The starting design was an antibody Fv modelled against a KH domain-containing protein from the Microgenomates group, with its light chain (LC) lying across a helix-and-strand surface and its heavy chain (HC) reaching the target's C-terminal loop.

Target sequence: MKDLLTYILEGIIEKGSFEIEENEENSHVDFKILADPAICGLIIGKGGQTIKSIQTLLRVKGKLEGKSVFVNLEEKNSVKRNFSV

Starting design: VH: DVQLQESGPSLVKPSQTLSLTCSVTGDSVSKHAWSWIRKFPGNRLEYMGFVDYDGDTFYNPSLKSRISITRDTSKNQYYLDLNSVTTEDTATYYCANGNGAYWGQGTLVTVSA VL: DIVLTQSPATLSVTPGNSVSLSCRASQSVDFHLHWYQQKSHESPRLLIKYIVMLESGIPSRFSGSGSGTDFTLSINSVETEDFGMYFCQQSLEPNRTFGGGTKLEIK

Modelled complex:
């Protein structure tokens, strides 16, 4: 599942612009995508459409592997965000 | 599991300093940003500020001359100090992680003569 | 400050019916819009972040939509445990702000 998520993300954003943290307990897998604010905007997409599609694909993959999947996103340095870019 | 718990006085006199502690278990204070939020009578929420993983702070401009947020990574705690309180600072105070996923249970602080 | 205006202030609903709660921002918050639930005597609970992303453990009957300045929280087939306060919150600026809330109550 992590390889699929990595492949999708590398297809839509630059390689090395994000990190993926994986935590698996029993048959439940949590993925956390970490990226800078501008990259997070690309992952989320207009109206959240892109991230919802990513979540759907990973859930389908998880079902095929007999696991529940959760895909999360966090902005790096979100609390320090500067609006005068 | 990450858990946060507020502790401190429930009654503070006007002009004194309100001091609260948030104790964190299940994660390291040094790894994330941590926030203080308060809820006034009448269900109004106010974001007070944060301390980040580098130890840098942000304070709500309405409080900036009165507020201090600090941490002690060895105790896995972070703190709120609010100086020169008035009755308008009566609220339920919450600690929370920076992304809002985990909150303490809240502590009511009453400012009264 | 970015002002978040929630409407209606109170929404009365019979369990099983669906509802939508509105949050409007005084300026664009891009995708930095989140929803919290707070029941009586409980701490706020993050439901949805970044407009649409359900937090872990949140029932799929909750959904978010919108962009820019206009956002909606939808609850499909309201259950009795859903009654309480709902707040939107922006994190575009370091100075986070909350909406005034919508009270969801039994009709």
């Amino acid at each position: 599942m992590k390889d699929l998520l990595t492949y999708i993300l590398e297809g839509i954003i630059e390689k090395g612009s994000f990190e993926i943290e994986e935590n698996e307990e029993n048959s439940h897998v949590d993925f956390k995508i970490l990226a800078d604010p501008a990259i997070c905007g690309l992952i989320i997409g207009k109206g959240g459409q892109t991230i919802k599609s990513i979540q759907t694909l990973l859930r389908v993959k998880g079902k095929l592997e007999g696991k529940s999947v959760f895909v999360n996103l966090e902005e790096k340095n979100s609390v320090k965000r500067n609006f005068s870019v | 599991d990450v858990q946060l718990q507020e502790s401190g006085p429930s009654l503070v006199k006007p002009s004194q300093t309100l001091s609260l502690t948030c104790s964190v278990t299940g994660d390291s204070v040094s790894k994330h940003a941590w926030s203080w939020i308060r809820k006034f009578p009448g269900n109004r929420l106010e974001y007070m500020g944060f301390v980040d993983y580098d130890g840098d702070t942000f304070y709500n401009p309405s409080l900036k001359s009165r507020i201090s947020i600090t941490r002690d990574t060895s105790k896995n705690q972070y703190y709120l100090d609010l100086n020169s309180v008035t009755t308008e600072d009566t609220a339920t105070y919450y600690c929370a992680n920076g992304n809002g996923a985990y909150w303490g249970q809240g502590t009511l602080v009453t400012v009264s003569a | 400050d970015i002002v978040l205006t929630q409407s209606p202030a109170t929404l009365s609903v019979t369990p099983g019916n669906s509802v939508s709660l509105s949050c409007r921002a005084s300026q664009s918050v891009d995708f930095h819009l989140h929803w919290y639930q707070q029941k009586s005597h409980e701490s706020p609970r993050l439901l949805i972040k970044y407009i649409v992303m359900l937090e872990s453990g949140i029932p799929s009957r909750f959904s978010g939509s919108g962009s820019g300045t206009d956002f909606t929280l939808s609850i499909n087939s309201v259950e009795t445990e859903d009654f309480g306060m709902y707040f939107c919150q922006q994190s575009l600026e370091p100075n986070r702000t909350f909406g005034g809330g919508t009270k969801l109550e039994i009709k």

Numbering runs sequentially along each chain, and residues without an HC or LC label belong to the target. LC Phe31 rested against Cys40, Gly41 and Ile44, while LC Tyr50 lay over Ile44 and Glu75 and hydrogen-bonded to the latter. LC Val52 met Gly48 and Lys52, LC Met53 sat among Ile51, Asn72 and Leu73, and LC Ser56 touched Phe70. LC Lys49 hydrogen-bonded to Asn72 and the Leu73 backbone, and LC His32 to Glu75 and Arg81. HC Asp52 and HC Asp56 both formed salt bridges with Lys80. Nothing here was measured: the structures were predicted, and every effect on binding is a computational judgement of the modelled interface.

The first mutant combined LC Val52Gln with LC Glu93Trp and was predicted to bind more weakly than the start. The valine had rested on Gly48 and Lys52, whereas the glutamate had no lasting partner. The mutant could not be placed reliably on the target, so neither swap could be singled out, and the start remained the running best.

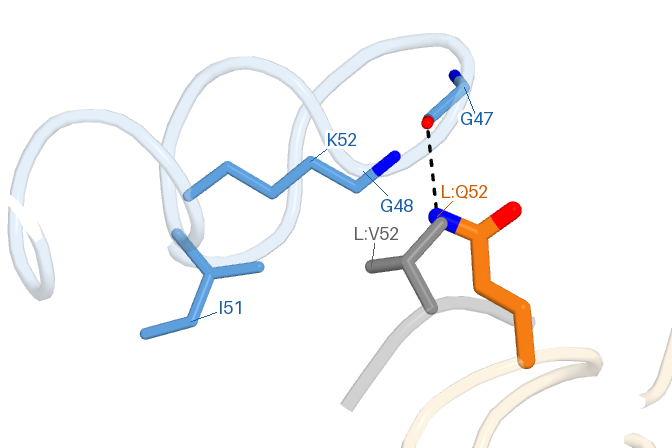
LC Val52Gln is shown with the old side chain in gray, the new one in orange, and target Gly47, Gly48, Ile51 and Lys52 in blue. Here and below, any dashes link polar atoms that lie close in one sampled model; the description keeps to bonds found in a majority of the models.

LC Pro94Leu ranked lower than the start. The proline had only grazed Arg81, and with leucine the binding pose became uncertain. Proline restricts the backbone, so it may have mattered by holding CDR-L3 in shape.

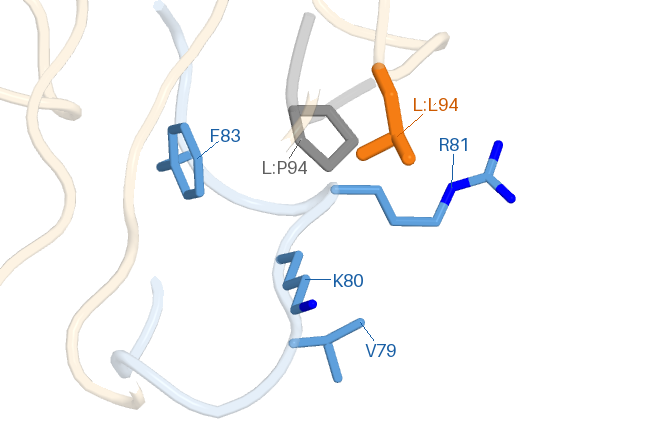
LC Pro94Leu is shown beside target Val79, Lys80, Arg81 and Phe83.

HC Ala33Val was predicted to be harmful. This CDR-H1 alanine had made no consistent contact at that stage, and the mutant gave no dependable complex. A branched side chain might have crowded its neighbours, but the contacts did not explain the result.

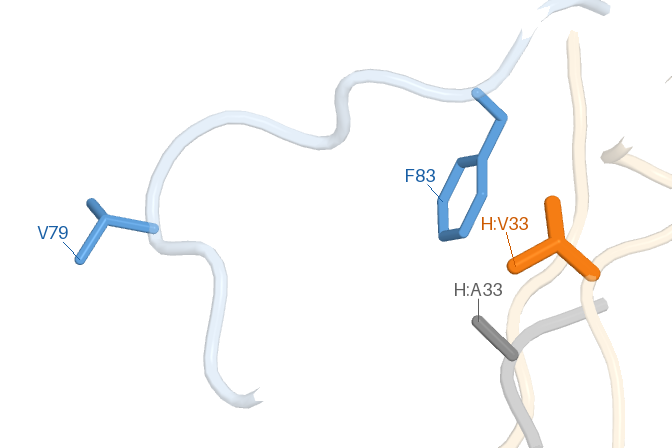
HC Ala33Val appears with target Val79 and Phe83.

LC Leu92Arg was predicted to be harmless, ranking about level with the start. Leucine had brushed Arg81, and arginine found no regular partner, which suggested a peripheral position. The swap was not kept.

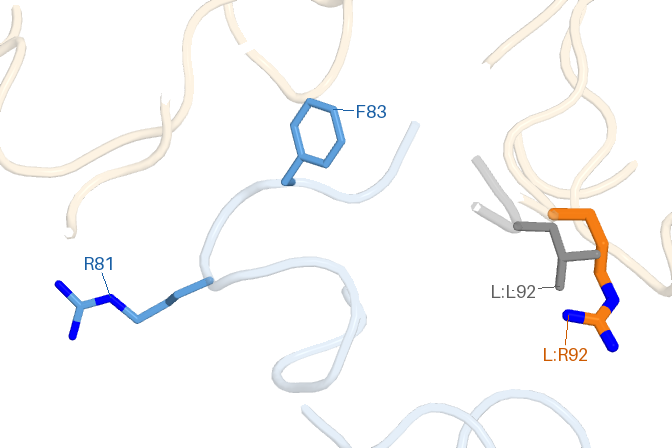
LC Leu92Arg is drawn with target Arg81 and Phe83.

LC Ser91Asp was predicted to strengthen binding and became the running best. Where serine had made no stable contact, aspartate formed a salt bridge and a backbone hydrogen bond with Arg81. It also came close to the like-charged Glu75, the pose shifted, and HC Asp56 lost its packing against Lys80 while keeping the salt bridge. Engaging Arg81 from CDR-L3 probably outweighed those costs.

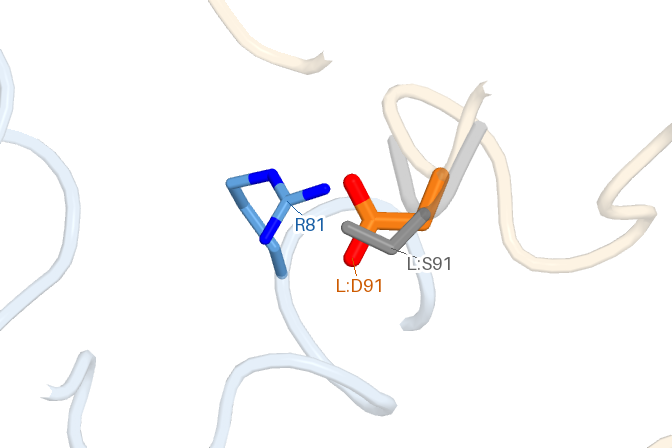
LC Ser91Asp is shown next to target Arg81.

At the same position, LC Asp91Phe was expected to reduce affinity. It removed the carboxylate that had paired with Arg81, and no trustworthy pose emerged. A large nonpolar ring was plausibly a poor match for a spot flanked by Glu75 and Arg81. The aspartate stayed.

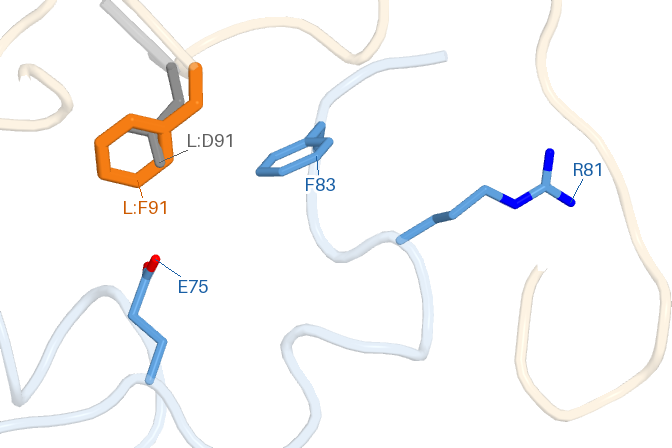
LC Asp91Phe appears among target Glu75, Arg81 and Phe83.

LC Glu93His left predicted binding essentially unchanged and was not carried forward. Glutamate had made only glancing contact with Asn82, and histidine held on to nothing, so the negative charge here seemed to contribute little.

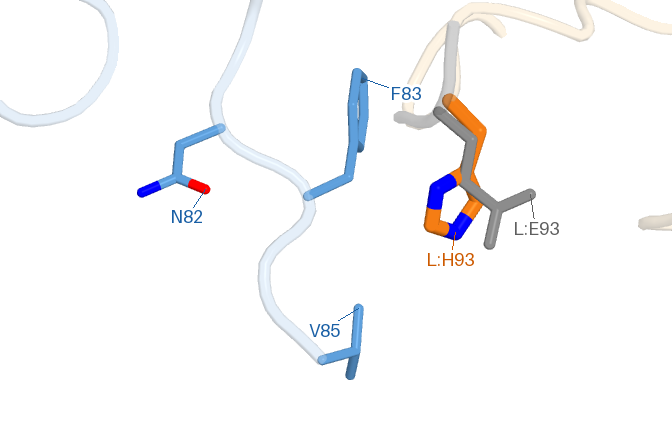
LC Glu93His is drawn with target Asn82, Phe83 and Val85.

HC Asp56Ser together with LC Val52Trp ranked lower than the running best. The serine gave up the salt bridge to Lys80. The tryptophan kept valine's contacts with Gly48 and Lys52 and spread onto Gly47, which LC Ile51 then no longer touched. Either the lost charge pair or a bulky indole displacing its neighbour could have been responsible.

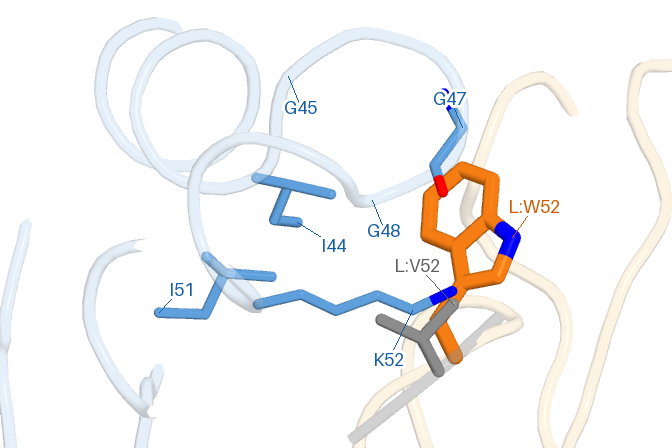
LC Val52Trp is shown with target Ile44, Gly45, Gly47, Gly48, Ile51 and Lys52.

With LC His32Arg, the design was predicted to bind far more tightly. In the running best, the histidine had leaned on Arg81 and hydrogen-bonded to it. Arginine stayed against Arg81 and traded that hydrogen bond for a salt bridge with Glu75, while HC Asp56 regained its packing against Lys80. Both LC Arg32 and LC Arg96 now lay near the positive charge of Arg81, but arginines can pack together when carboxylates are close by, as Glu75 and LC Asp91 were. The likeliest source of the gain was a long, positive side chain pairing with Glu75. The swap joined LC Ser91Asp in the running best.

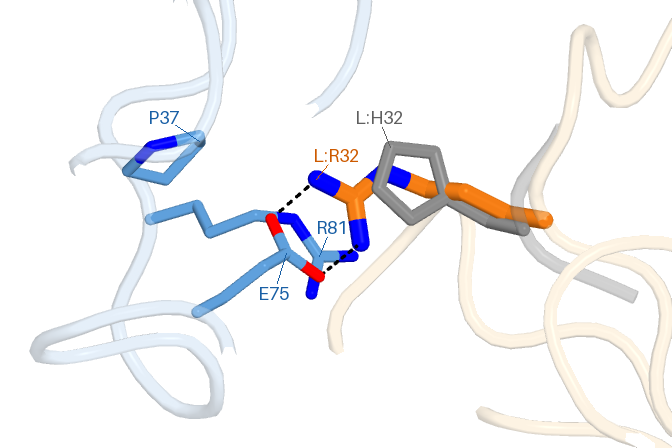
LC His32Arg appears with target Pro37, Glu75 and Arg81.

The pair LC Tyr50Phe and LC Leu92Val was expected to enhance affinity, and both swaps were carried forward. Phenylalanine covered Ile44 and Glu75 as tyrosine had, without the hydrogen bond to Glu75. Valine, like leucine, only skimmed Arg81 and Phe83. Nearby, LC Asp91 lost its salt bridge to Arg81, and the like-charge approach of LC Arg96 to that residue disappeared. Perhaps Glu75, now paired with LC Arg32, had little need of the hydroxyl, though this mutant alone could not divide the credit.

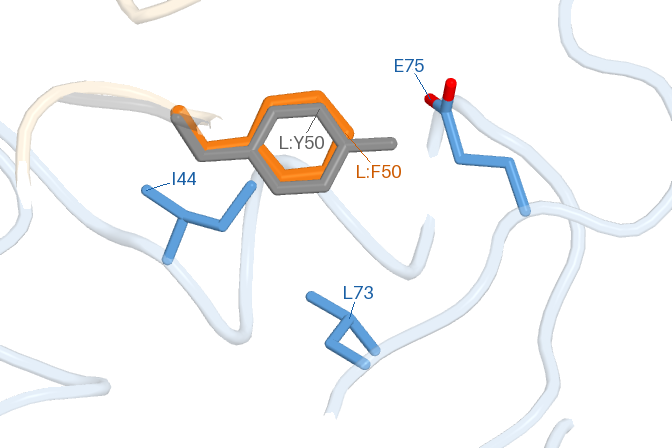
LC Tyr50Phe is shown against target Ile44, Leu73 and Glu75.

Combining HC Asp54Gln with LC Phe50Trp was predicted to weaken binding. The aspartate had by then formed a salt bridge with Lys80, which neutral glutamine did not replace with any lasting contact. Tryptophan extended the ring's footprint from Ile44 and Glu75 to Leu73 and Glu74, and LC Val92 gained a backbone hydrogen bond to Arg81. Either the added contacts failed to repay the lost charge pair, or the larger ring was itself a burden.

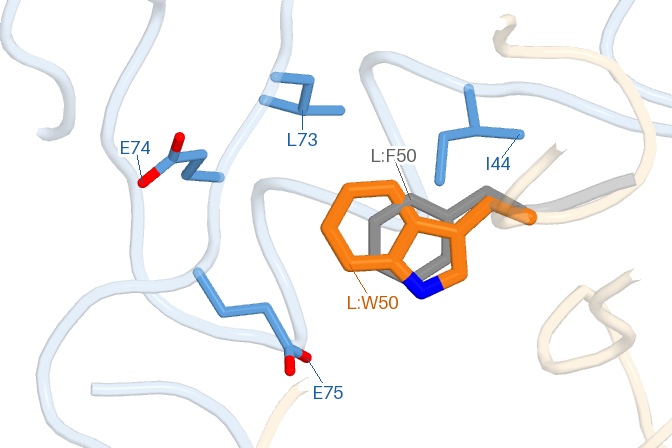
LC Phe50Trp is drawn with target Ile44, Leu73, Glu74 and Glu75.

A mutant carrying HC Asp52Glu and HC Asn99Asp ranked lower. HC Asp52 had lain against Lys80 and formed a salt bridge with it, whereas glutamate settled on Val79 instead. In CDR-H3, the asparagine's faint contact with Ser78 vanished, and elsewhere LC Arg96 again approached Arg81. Glutamate's extra methylene seemed to put the same charge out of register with Lys80, although the two swaps were not tested apart.

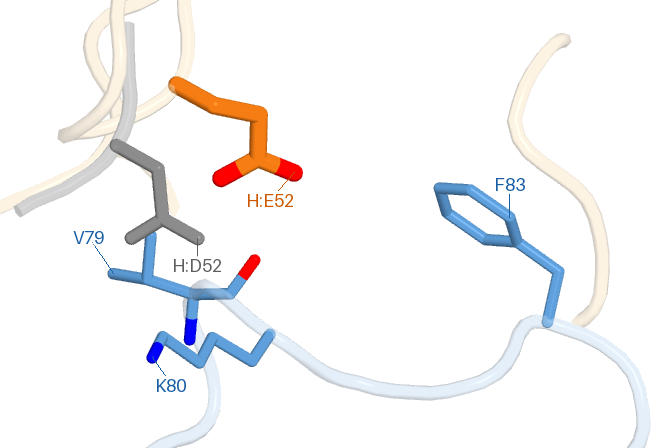
HC Asp52Glu appears beside target Val79, Lys80 and Phe83.

The reversion LC Phe50Tyr was predicted to be harmful. The ring still covered Ile44 and Glu75, its hydrogen bond to Glu75 returned, and so did the salt bridge between LC Asp91 and Arg81. Because LC Val92 stayed in place, this mutant isolated a preference for phenylalanine in this background. The contacts alone would have suggested the opposite; one possibility is that taking the hydroxyl out of water cost more than its hydrogen bond repaid.

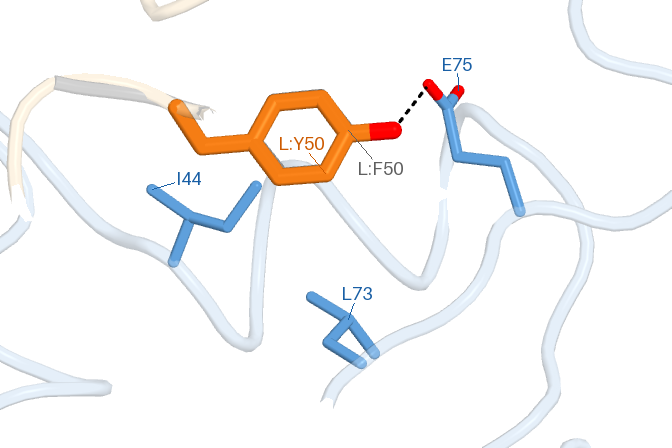
LC Phe50Tyr is shown with target Ile44, Leu73 and Glu75.

With HC Phe50Ser and LC Val52His, the Fv was predicted to bind far more weakly. Serine lost the ring's hydrophobic contact with Val79, while histidine added Ile51 to the contacts with Gly48 and Lys52. The pose moved, and packing was lost between HC Asp52 and Lys80, LC Ile51 and Gly47, and LC Ser56 and Phe70. Removing support at one site, adding bulk at another, or both together may have unseated the antibody.

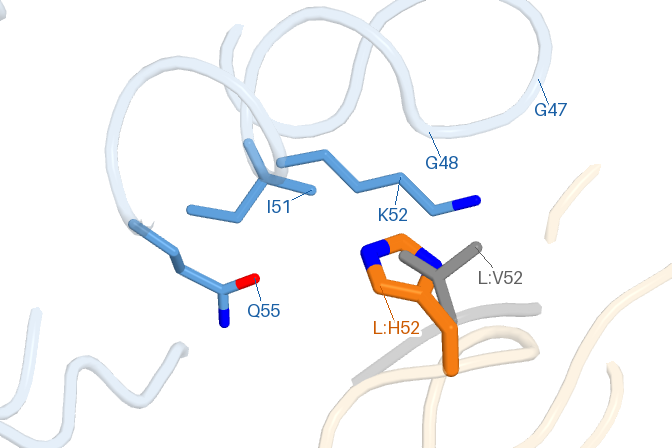
LC Val52His is drawn among target Gly47, Gly48, Ile51, Lys52 and Gln55.

HC Asp52Tyr plus LC Ile51Asn ranked far lower than the running best. Tyrosine lay against Val79 and Lys80 but could not replace the aspartate's salt bridge, and asparagine lost the isoleucine's contact with Gly47. Both replacements of HC Asp52 had thus broken the pairing with Lys80 in lower-ranked mutants, which was suggestive, though each came with a second swap.

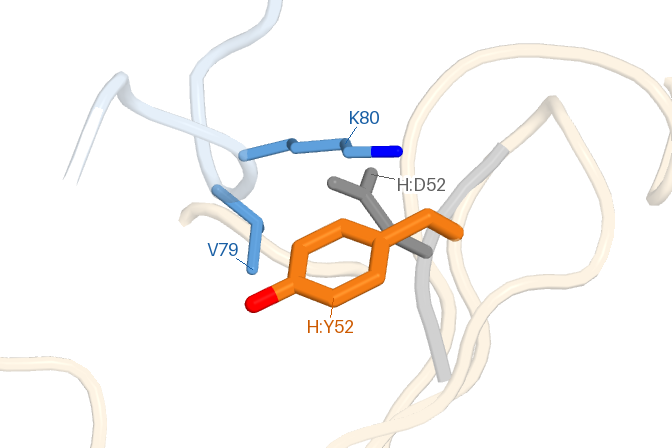
HC Asp52Tyr appears next to target Val79 and Lys80.

LC Phe50Arg was expected to reduce affinity sharply. The phenyl ring had covered Ile44 and Glu75, and with arginine the complex could not be modelled with confidence. Although Glu75 offered an opposite charge, it already had LC Arg32 as a partner, and Ile44 probably needed nonpolar cover.

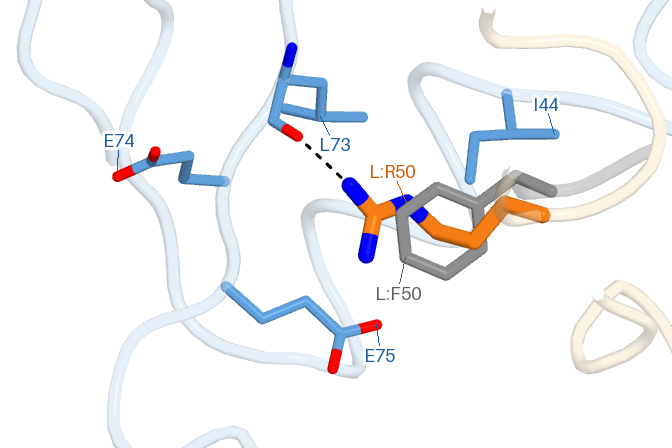
LC Phe50Arg is shown with target Ile44, Leu73, Glu74 and Glu75.

HC Phe50Tyr with LC Glu93Lys was predicted to be harmless but brought no clear gain, so the running best stood. Tyrosine preserved the ring contact with Val79 and added a hydrogen bond to its backbone. Lysine, like glutamate, merely brushed Phe83, consistent with charge mattering little at LC position 93.

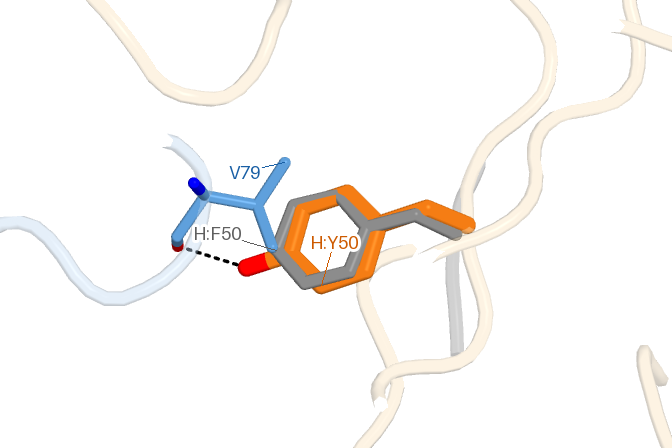
HC Phe50Tyr is drawn beside target Val79.

The best design overall carried LC His32Arg, LC Tyr50Phe, LC Ser91Asp and LC Leu92Val, with the heavy chain unchanged. It ranked far higher than the start, and its interface was predicted with confidence.

Final design: VH: DVQLQESGPSLVKPSQTLSLTCSVTGDSVSKHAWSWIRKFPGNRLEYMGFVDYDGDTFYNPSLKSRISITRDTSKNQYYLDLNSVTTEDTATYYCANGNGAYWGQGTLVTVSA VL: DIVLTQSPATLSVTPGNSVSLSCRASQSVDFRLHWYQQKSHESPRLLIKFIVMLESGIPSRFSGSGSGTDFTLSINSVETEDFGMYFCQQDVEPNRTFGGGTKLEIK

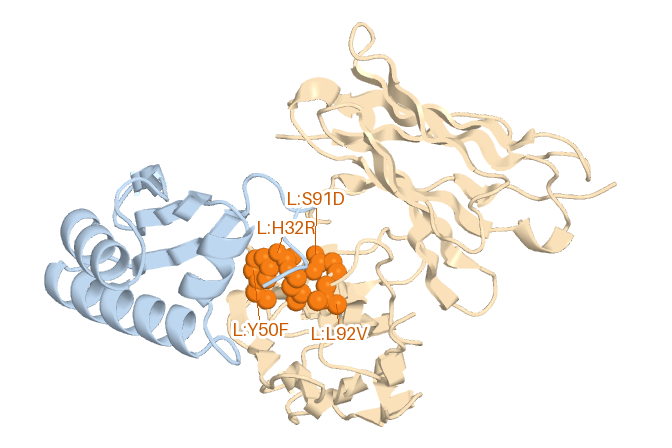
The whole final complex is shown with the target in pale blue, the binder in pale orange, and the side chains that differ from the start as orange spheres.

Taken together, the predictions favored a binder that matched the target's Glu75, Lys80 and Arg81 with well-placed charges and covered Ile44 and Val79 with aromatic rings. The clearest preferences, each supported by a single swap, were LC Arg32 to pair with Glu75, LC Asp91 beside Arg81, and LC Phe50 over Ile44. Of the aspartate's links to Arg81, only the backbone hydrogen bond survived in the final model. Less directly, the double mutants argued for keeping HC Asp52, HC Asp54 and HC Asp56 around Lys80, phenylalanine or tyrosine at HC position 50 against Val79, and the aliphatic LC Ile51 and LC Val52 against Gly47 and Gly48. LC Phe31, LC Lys49, LC Met53 and LC Ser56 also carried the interface but were never varied, while LC positions 92 and 93 appeared tolerant.

The predictions disfavored phenylalanine at LC position 91, arginine or tyrosine in place of LC Phe50, leucine in place of LC Pro94, and valine in place of HC Ala33; in the final model, that proline and alanine rested on Phe83 and Val79, respectively. Mutants that enlarged LC Val52 or disturbed the aspartates around Lys80 also ranked lower, even when they made new contacts.